# Designing a nanobody against a universal stress protein

The target is a universal stress protein from Candidatus Nitrosotenuis sp.

Target sequence: MNVKKILVPLDGSNCSKRALNLAISLAKNKDITISGINVLKIPMVYTNKIKKQAKIFSEIIIDDASETAKRNEIPFKTRIISNGYAGKEIVQYAEKNKFDLIIMGSRGPHPIAEMFLGSIANYVVTKSKIPVMIVK

Starting nanobody, numbered sequentially rather than by an antibody scheme: QVQLVESGGGLVQAGGSLRLSCAASGSISNRKWDGWYRQAPGKERELVAAIYSSDGDTYYADSVKGRFTISRDNAKNTVYLQMNSLKPEDTAVYYCAAWGRRGLLRYWGQGTQVTVSS

A model of the two together, with the target as the first chain:
Amino acid sequence: MNVKKILVPLDGSNCSKRALNLAISLAKNKDITISGINVLKIPMVYTNKIKKQAKIFSEIIIDDASETAKRNEIPFKTRIISNGYAGKEIVQYAEKNKFDLIIMGSRGPHPIAEMFLGSIANYVVTKSKIPVMIVK
Amino acid sequence: QVQLVESGGGLVQAGGSLRLSCAASGSISNRKWDGWYRQAPGKERELVAAIYSSDGDTYYADSVKGRFTISRDNAKNTVYLQMNSLKPEDTAVYYCAAWGRRGLLRYWGQGTQVTVSS
């Protein structure tokens, strides 16, 4: 496997945290960089306060991931993308920046019990030309 | 070396209130945000509330919005969590955290138990 750049979508869910930990494990003692991406979720009807609260949450998600990578001495880059459907933004970002692998959680922060795969993960698996690893 | 010490936990009946305090024993340079997390038995730790150092903006988890209020007293180097209208599902160990910008370091308290009886 010739993997140099791994993309990890982060949404604060436990699945996404496990995905980051797997990426870190694969990168350990190797010339691999990890990028964490969060797609800012803003409700369709919003105020400046709601927008700012969404930004705060995204920064906390990214800060938590950065601390985890730093403790493991793994090079870690971050990106928060404002607006857009998360699945589309993840695929476009991965392709434009020539990532070798996407490692992501199977479900978002609010899974439905009988759900096999969350809508964002399903979109990424279906649309990505880059290999995708799903972490439960 | 910074230490965070939580206090104010305890047993309370549903519908009651508690105020948690988190006192820092040292200075955190380039402080970014302070927050409260909680962990119920058998569950993973979750963010409950956060407050930014720069402008005092706040975040609340949906499960506590309208019931909990985070605040900060800079003179006392203390962060508070006012918990109103408590429910049995709020039962957890509550941890405070403070985040410095430099080095991406997060400081944790030891935790304080909150138990809400029906």

All the structures and binding effects that follow are predicted by computation, and none has been measured.

## CDR1, CDR3 and the target's acidic patch

Trial 1. True or false: R106L, in CDR3, is predicted to make the nanobody a weaker binder.

Result: True, predicted binding weakens. The binder's R106 forms salt bridges with the target's D64 and E67 and packs against E67. Leucine has no charge to offer these acids, and the variant finds no reliable pose. The patch probably needs a positive partner nearby, so the starting sequence remains the working design.

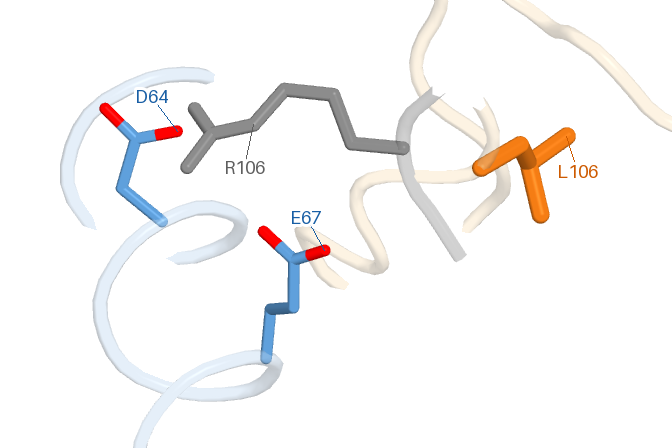
R106L laid onto the earlier design's pose beside target D64 and E67, with the old side chain gray, the new one orange and the target's residues blue. Each close-up shows one of several predicted models, with close polar atoms joined by dashes; the discussion ignores those that don't recur across predictions.

Trial 2. How is predicted binding affected by K32E/L105V, in CDR1 and CDR3?

Result: Negatively. The binder's K32 lies against target D63 and forms a salt bridge with it, while L105 has no consistent contact. After the swaps, the nanobody cannot be placed with confidence. Glutamate would turn the attraction to D63 into repulsion, which makes K32E the likelier cause, though the valine is not tested alone. Neither swap is kept.

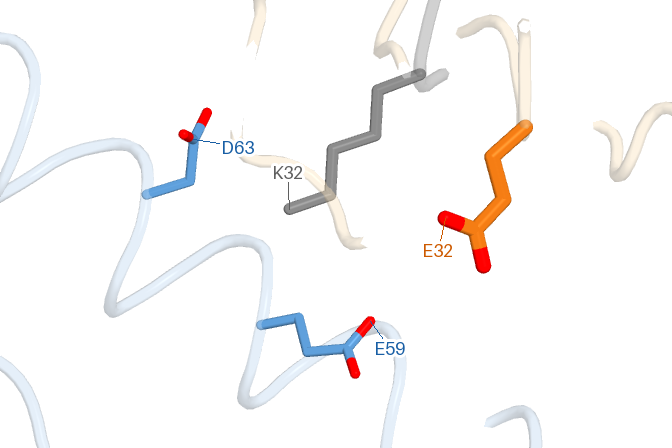
K32E with target E59 and D63.

Trial 3. Does K32L/R106K bring about stronger predicted binding than that of the working design?

Result: No, predicted binding weakens. Lysine preserves the positive charge that binder position 106 presents to target D64 and E67, but leucine at 32 cannot replace the salt bridge to D63. No dependable pose emerges. The lost charge is a plausible explanation, although the shorter reach of lysine at 106 could also matter. The working design stays as it is.

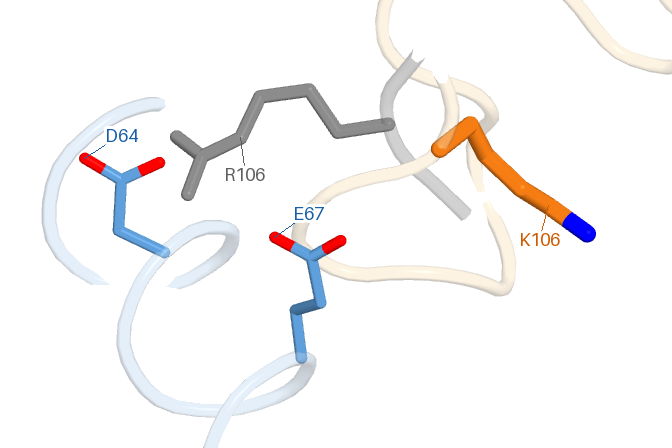
R106K laid onto the earlier design's pose, with target D64 and E67.

Trial 4. Is W99Y, in CDR3, likely to make the binder stickier toward the target?

Result: Yes, likely stickier in the model. The binder's W99 rests against target D63, D64 and E67. Tyrosine keeps the packing on D63 and adds a hydrogen bond to D64, so a smaller ring with a hydroxyl may suit this polar surface better than a bulky indole. In CDR2, the binder's D57 gains packing on target I56, while its D55 loses a salt bridge with target K52. W99Y enters the working design.

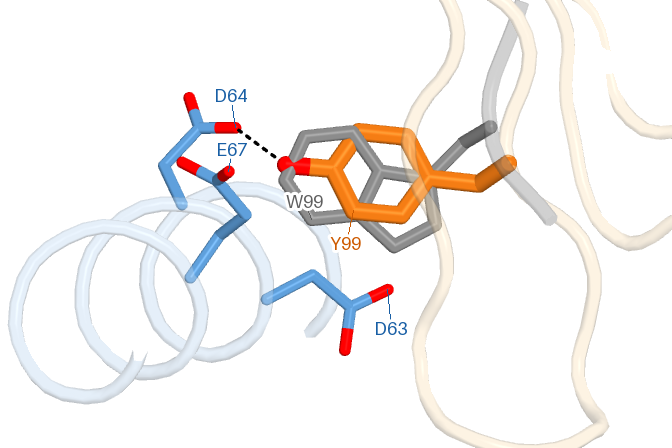
W99Y with target D63, D64 and E67.

## CDR2 and the charged contacts along the helix

Trial 5. True or false: Y59R, in CDR2, makes the nanobody a weaker binder in the prediction.

Result: True, it is predicted to be much weaker. The binder's Y59 packs against target F57, which forms a hydrophobic stretch of helix with I56 and I60. Arginine brings a long, charged side chain to that stretch, and the pose becomes uncertain. A charge is probably costly to accommodate here, and Y59 stays.

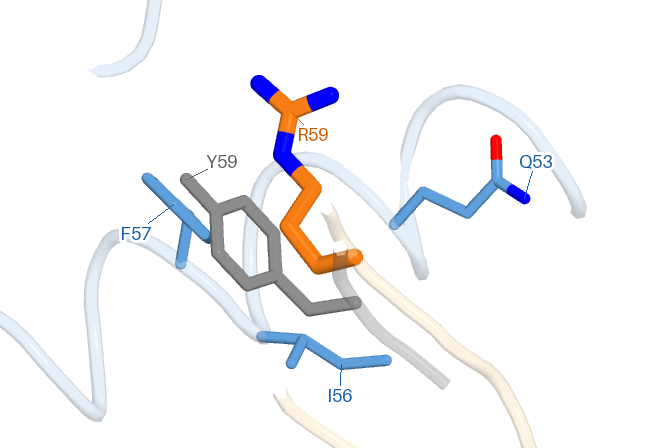
Y59R with target Q53, I56 and F57.

Trial 6. What does R106N do to predicted binding?

Result: It lowers it sharply. The binder's R106 pairs with target D64 and E67, although it also sits near the like charge of target R71. Asparagine would remove that repulsion, but it is short and neutral, and no convincing pose is found. In this design the attraction to the acids appears to outweigh any cost from R71, so the swap is dropped.

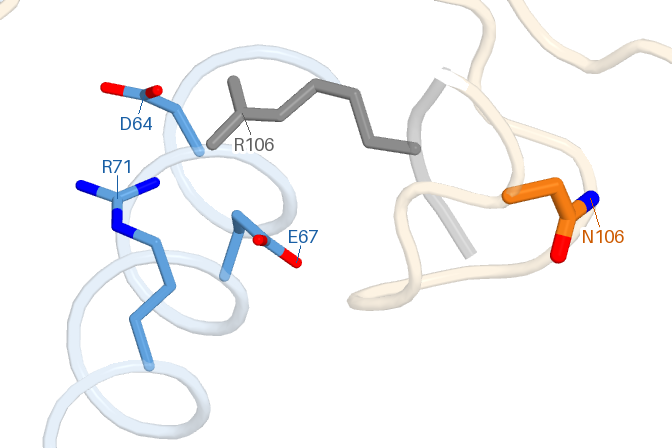
R106N with target D64, E67 and R71.

Trial 7. Does Y59R/L105Y give stronger computed binding than the working design has?

Result: No, computed binding is far weaker. The binder again gives up the ring that lies on target F57, and it also puts a larger side chain at 105, where leucine only grazes target K70. The complex has no reliable pose. Y59R alone produces a similar fall, so all we learn about L105Y is that it does not rescue it. Both are set aside.

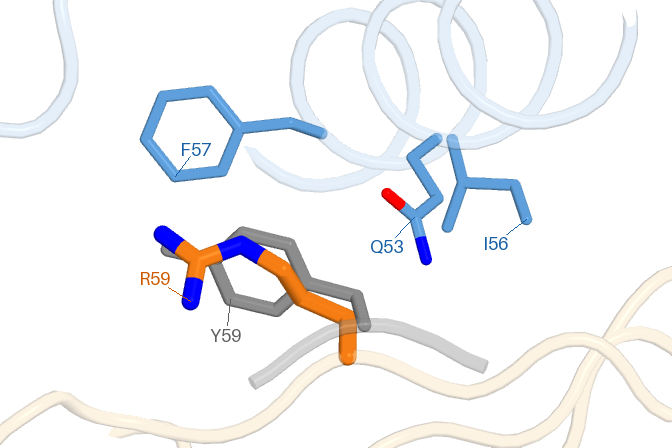
Y59R, from the Y59R/L105Y variant, with target Q53, I56 and F57.

Trial 8. Should we expect Y59S/Y99K to make the binder stickier?

Result: No, predicted binding is about unchanged. In place of the tyrosine's packing on target F57, the binder's S59 hydrogen bonds to the backbone of Q53 and touches I56 and F57. Binder L47 and A61 also close in on F57, and D55 regains its salt bridge with target K52.

On the other side of the balance, K99 makes no lasting contact, giving up the hold of Y99 on target D63 and D64. The binder also loses the hydrogen bond from W33 to D63, the salt bridge from E44 to target R18 and the packing of D57 on I56. Gains and losses seem to cancel, and the working design is unchanged. Notice that a lysine near an acidic patch does not necessarily form a salt bridge.

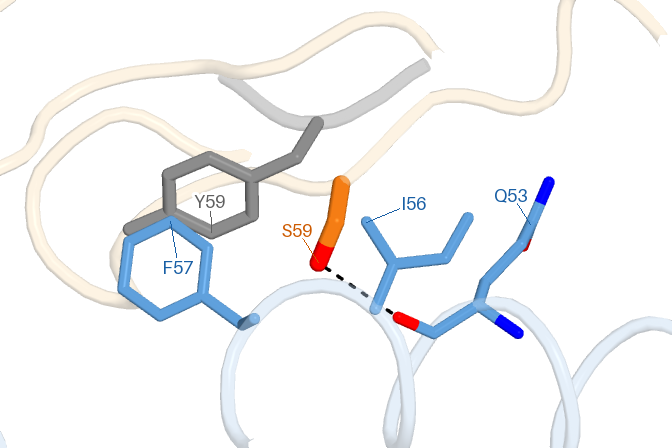
Y59S with target Q53, I56 and F57.

Trial 9. True or false: K32Y/Y52S is expected to weaken binding.

Result: True, and the predicted loss is large. The binder's K32 supplies the salt bridge to target D63, while Y52 in CDR2 packs on I56 and hydrogen bonds to E59. Tyrosine at 32 lacks the charge, and serine at 52 offers little surface to I56. The nanobody no longer settles into a credible pose. Either swap could be responsible, and neither is kept.

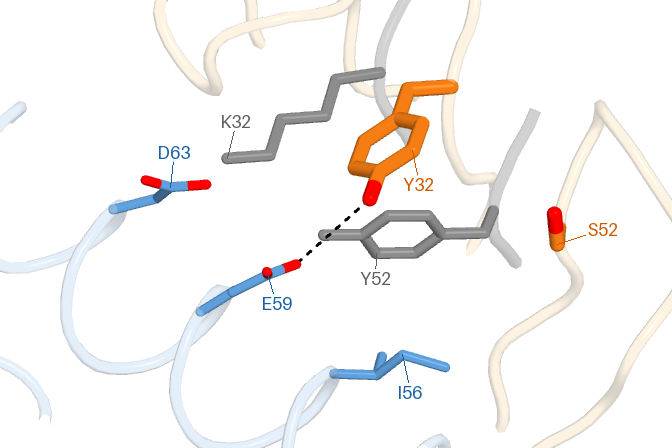
K32Y/Y52S with target I56, E59 and D63.

Trial 10. How does modelled binding respond to R106H?

Result: Very negatively. Histidine is shorter than arginine and mostly uncharged at neutral pH, so it is a poor substitute in the salt bridges to target D64 and E67. As with asparagine, no trustworthy pose remains. Polarity alone seems insufficient to meet these acids, and R106 stays.

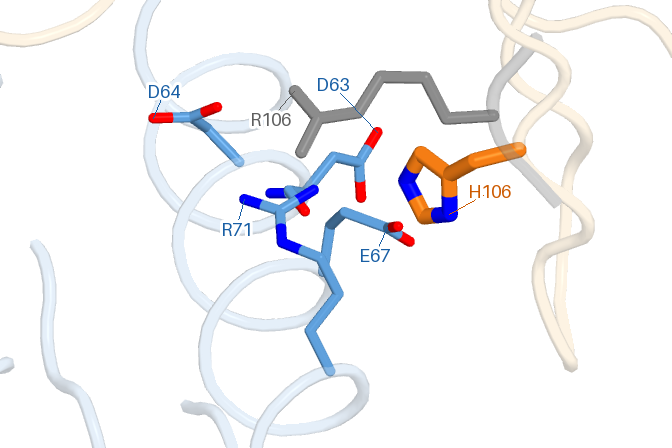
R106H with target D63, D64, E67 and R71.

Trial 11. Does D57V/R106K bring about stronger predicted binding than the working design's?

Result: No, predicted binding roughly matches it. The binder's K106 keeps the salt bridge to target D64 and the packing on E67, though not the salt bridge to E67. In CDR2, valine trades the salt bridge of D57 with target K52, and its packing on I56, for packing on K52 and Q53. Binder D55 takes over the pairing with K52.

Both charged sites on the target thus keep a partner, which may explain the even outcome. It also suggests that K32L was the main problem in trial 3. The working design keeps D57 and R106.

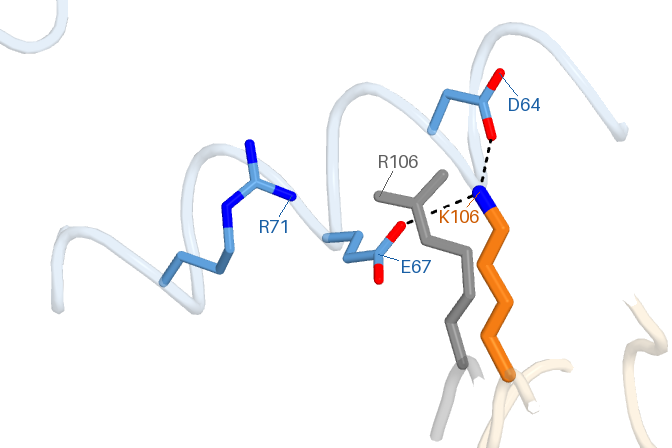
R106K with target D64, E67 and R71.

Trial 12. Is K32N likely to make the modelled binder stickier?

Result: No, likely far less sticky. Asparagine can form hydrogen bonds, but it has neither the length nor the charge that lysine uses to pair with target D63, and the prediction loses its confident pose. This swap isolates binder position 32 and supports the inference that its salt bridge anchors the interface. K32 is retained.

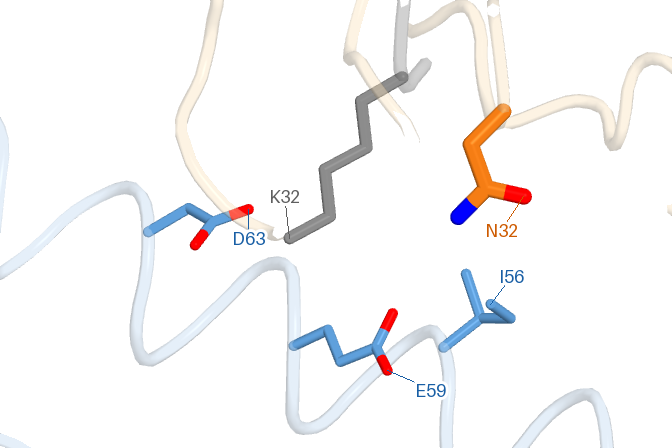
K32N with target I56, E59 and D63.

Trial 13. True or false: Y59H leaves the nanobody a weaker binder in the model.

Result: True, it is modelled as weaker. Histidine keeps a ring at the binder position facing target F57, but a smaller and more polar one, and no pose is well supported. It may cover F57 less well than tyrosine while being unable to make the backbone hydrogen bond seen with serine. The swap is not adopted.

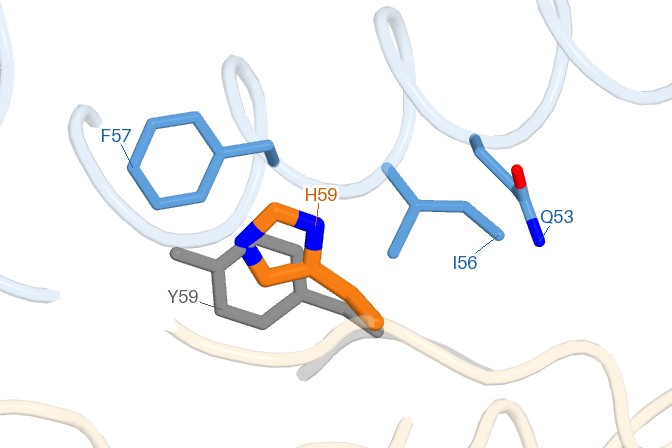
Y59H with target Q53, I56 and F57.

## The CDR2 and CDR3 ends of the interface

Trial 14. How is predicted binding affected by Y52L/L105N?

Result: Positively, and by a large margin. The binder's L52 keeps the packing on target I56 and gives up the tyrosine's hydrogen bond to E59. At the other end, N105 hydrogen bonds to target K70, which leucine only brushed. Binder K32 gains packing on D63, L47 on F57 and L104 on K70. Binder D57 loses its packing on I56, and R106 is no longer close to target R71.

Leucine is a natural partner for isoleucine, as an amide is for lysine, and the whole binder may sit better as a consequence. The credit cannot be divided between the swaps, and both join W99Y in the working design.

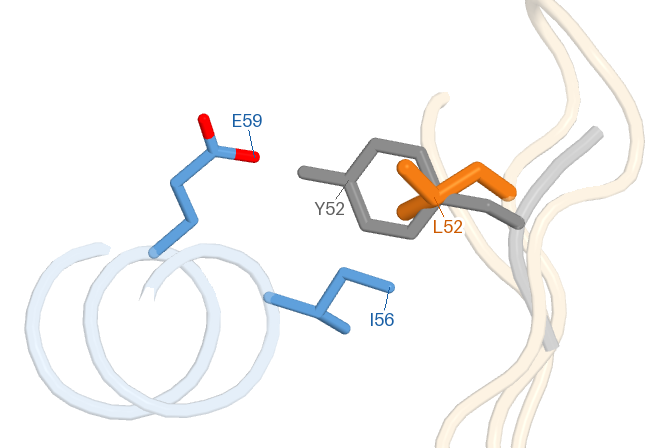
Y52L with target I56 and E59.

Trial 15. Does L104Q, in CDR3, lead to stronger computed binding than that of the working design?

Result: No, computed binding is about the same. The binder's L104 packs on target K70, whereas glutamine makes only glancing contact with S66, E67 and K70. That packing seems to contribute little, as might be expected at the edge of an interface. L104 stays.

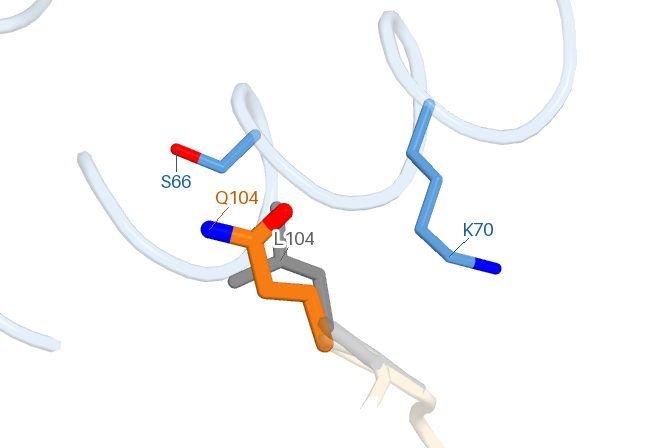
L104Q with target S66 and K70.

Trial 16. Is Y59H/Y99S likely to make the binder stickier?

Result: No, it is predicted to be less sticky. The binder's Y59 now covers both I56 and F57 of the target, and histidine reaches only F57. Serine at 99 scarcely meets D63, where tyrosine packs. Backbone hydrogen bonds from binder Y60 to target Q53 and from binder G103 to target K70 disappear, although R106 gains a hydrogen bond to the backbone of D63. The smaller side chains probably loosen the fit, and both tyrosines are retained.

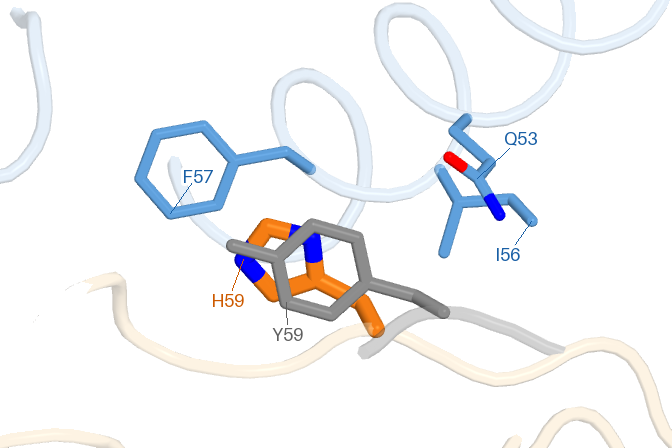
Y59H, from the Y59H/Y99S variant, with target Q53, I56 and F57.

Trial 17. True or false: D57Q/Y59I is predicted to make the nanobody a weaker binder.

Result: True, predicted binding falls steeply. The binder's Q57 loses the salt bridge to target K52 and lies against K49 instead. I59 still packs on I56 and F57 and adds Q53, but the pose shifts. Binder Y37 meets target D64 and binder E44 meets K17 and N21, while both K32 and W33 lose their hold on D63. The new contacts apparently cannot make up for that anchor. It is unclear which swap drives the shift, and neither is kept.

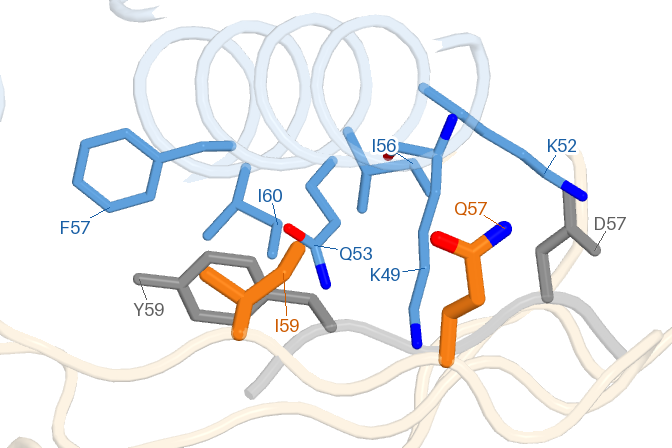
D57Q/Y59I with target K49, K52, Q53, I56, F57 and I60.

Trial 18. What happens to predicted binding with N105R/R106L?

Result: It improves. The binder's R105 gives up the asparagine's hydrogen bond to target K70 and only skims E67. L106 keeps the arginine's packing on E67 but loses its packing and salt bridge with D64. These contacts do not explain the gain.

Recall that R106L alone lowers predicted binding in trial 1. Here the arginine effectively moves one position along, perhaps preserving a positive charge near the acidic patch, and the swaps adopted since then may also make the salt bridge less necessary. Both swaps enter the working design.

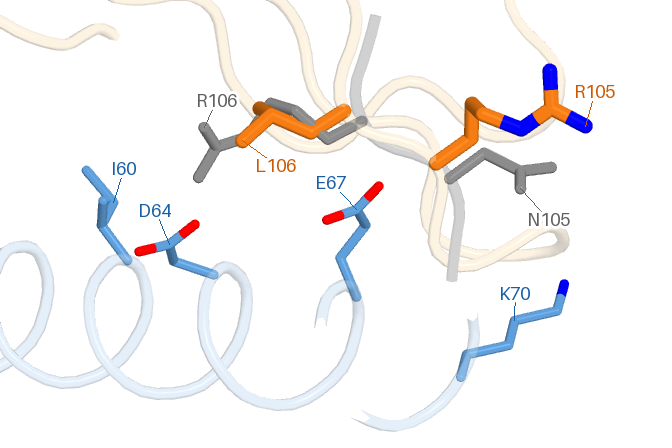
N105R/R106L with target I60, D64, E67 and K70.

## What this target wants from a binder

The best design overall differs from the start by Y52L/W99Y/L105R/R106L. It is predicted to bind far better than the starting nanobody, with moderate confidence in the modelled interface.

Final sequence: QVQLVESGGGLVQAGGSLRLSCAASGSISNRKWDGWYRQAPGKERELVAAILSSDGDTYYADSVKGRFTISRDNAKNTVYLQMNSLKPEDTAVYYCAAYGRRGLRLYWGQGTQVTVSS

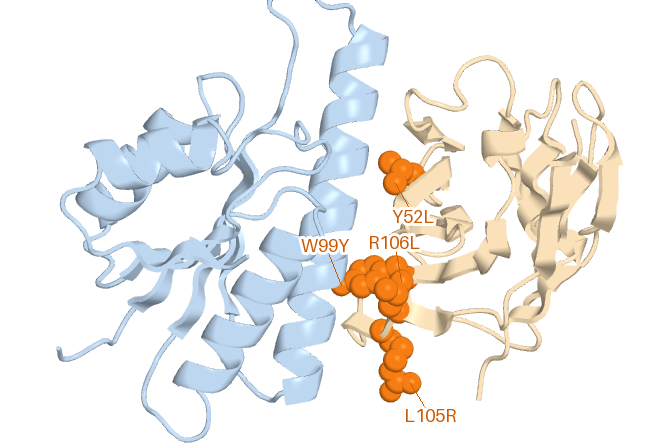
The whole final complex, with the target pale blue, the binder pale orange and the side chains that differ from the start shown as orange spheres.

The predictions favor a binder that follows the target's helix from K52 to K70, with the framework's E44 also touching target N14. At target D63, they favor lysine at binder position 32, supported by W33 and by tyrosine rather than tryptophan at 99. Every variant that replaces K32 fares worse.

The target's I56, F57 and I60 call for hydrophobic cover, which the binder supplies with W33, L47, L52 and Y59. Tyrosine is the best supported choice at 59, and serine holds level only in a paired swap. Target K52 is best given an acidic partner, which can be binder D57 or D55.

Near target D64 and E67, the predictions favor a positive side chain in CDR3. It can sit at 106, or at 105 with leucine packing beside it, although in that arrangement it forms no salt bridge. Position 104 accepts either leucine or glutamine.

The changes to avoid are removing the charge at binder position 32, putting arginine or histidine at 59, neutralizing 106 without a positive neighbor, and accepting new contacts at the cost of the hold on target D63.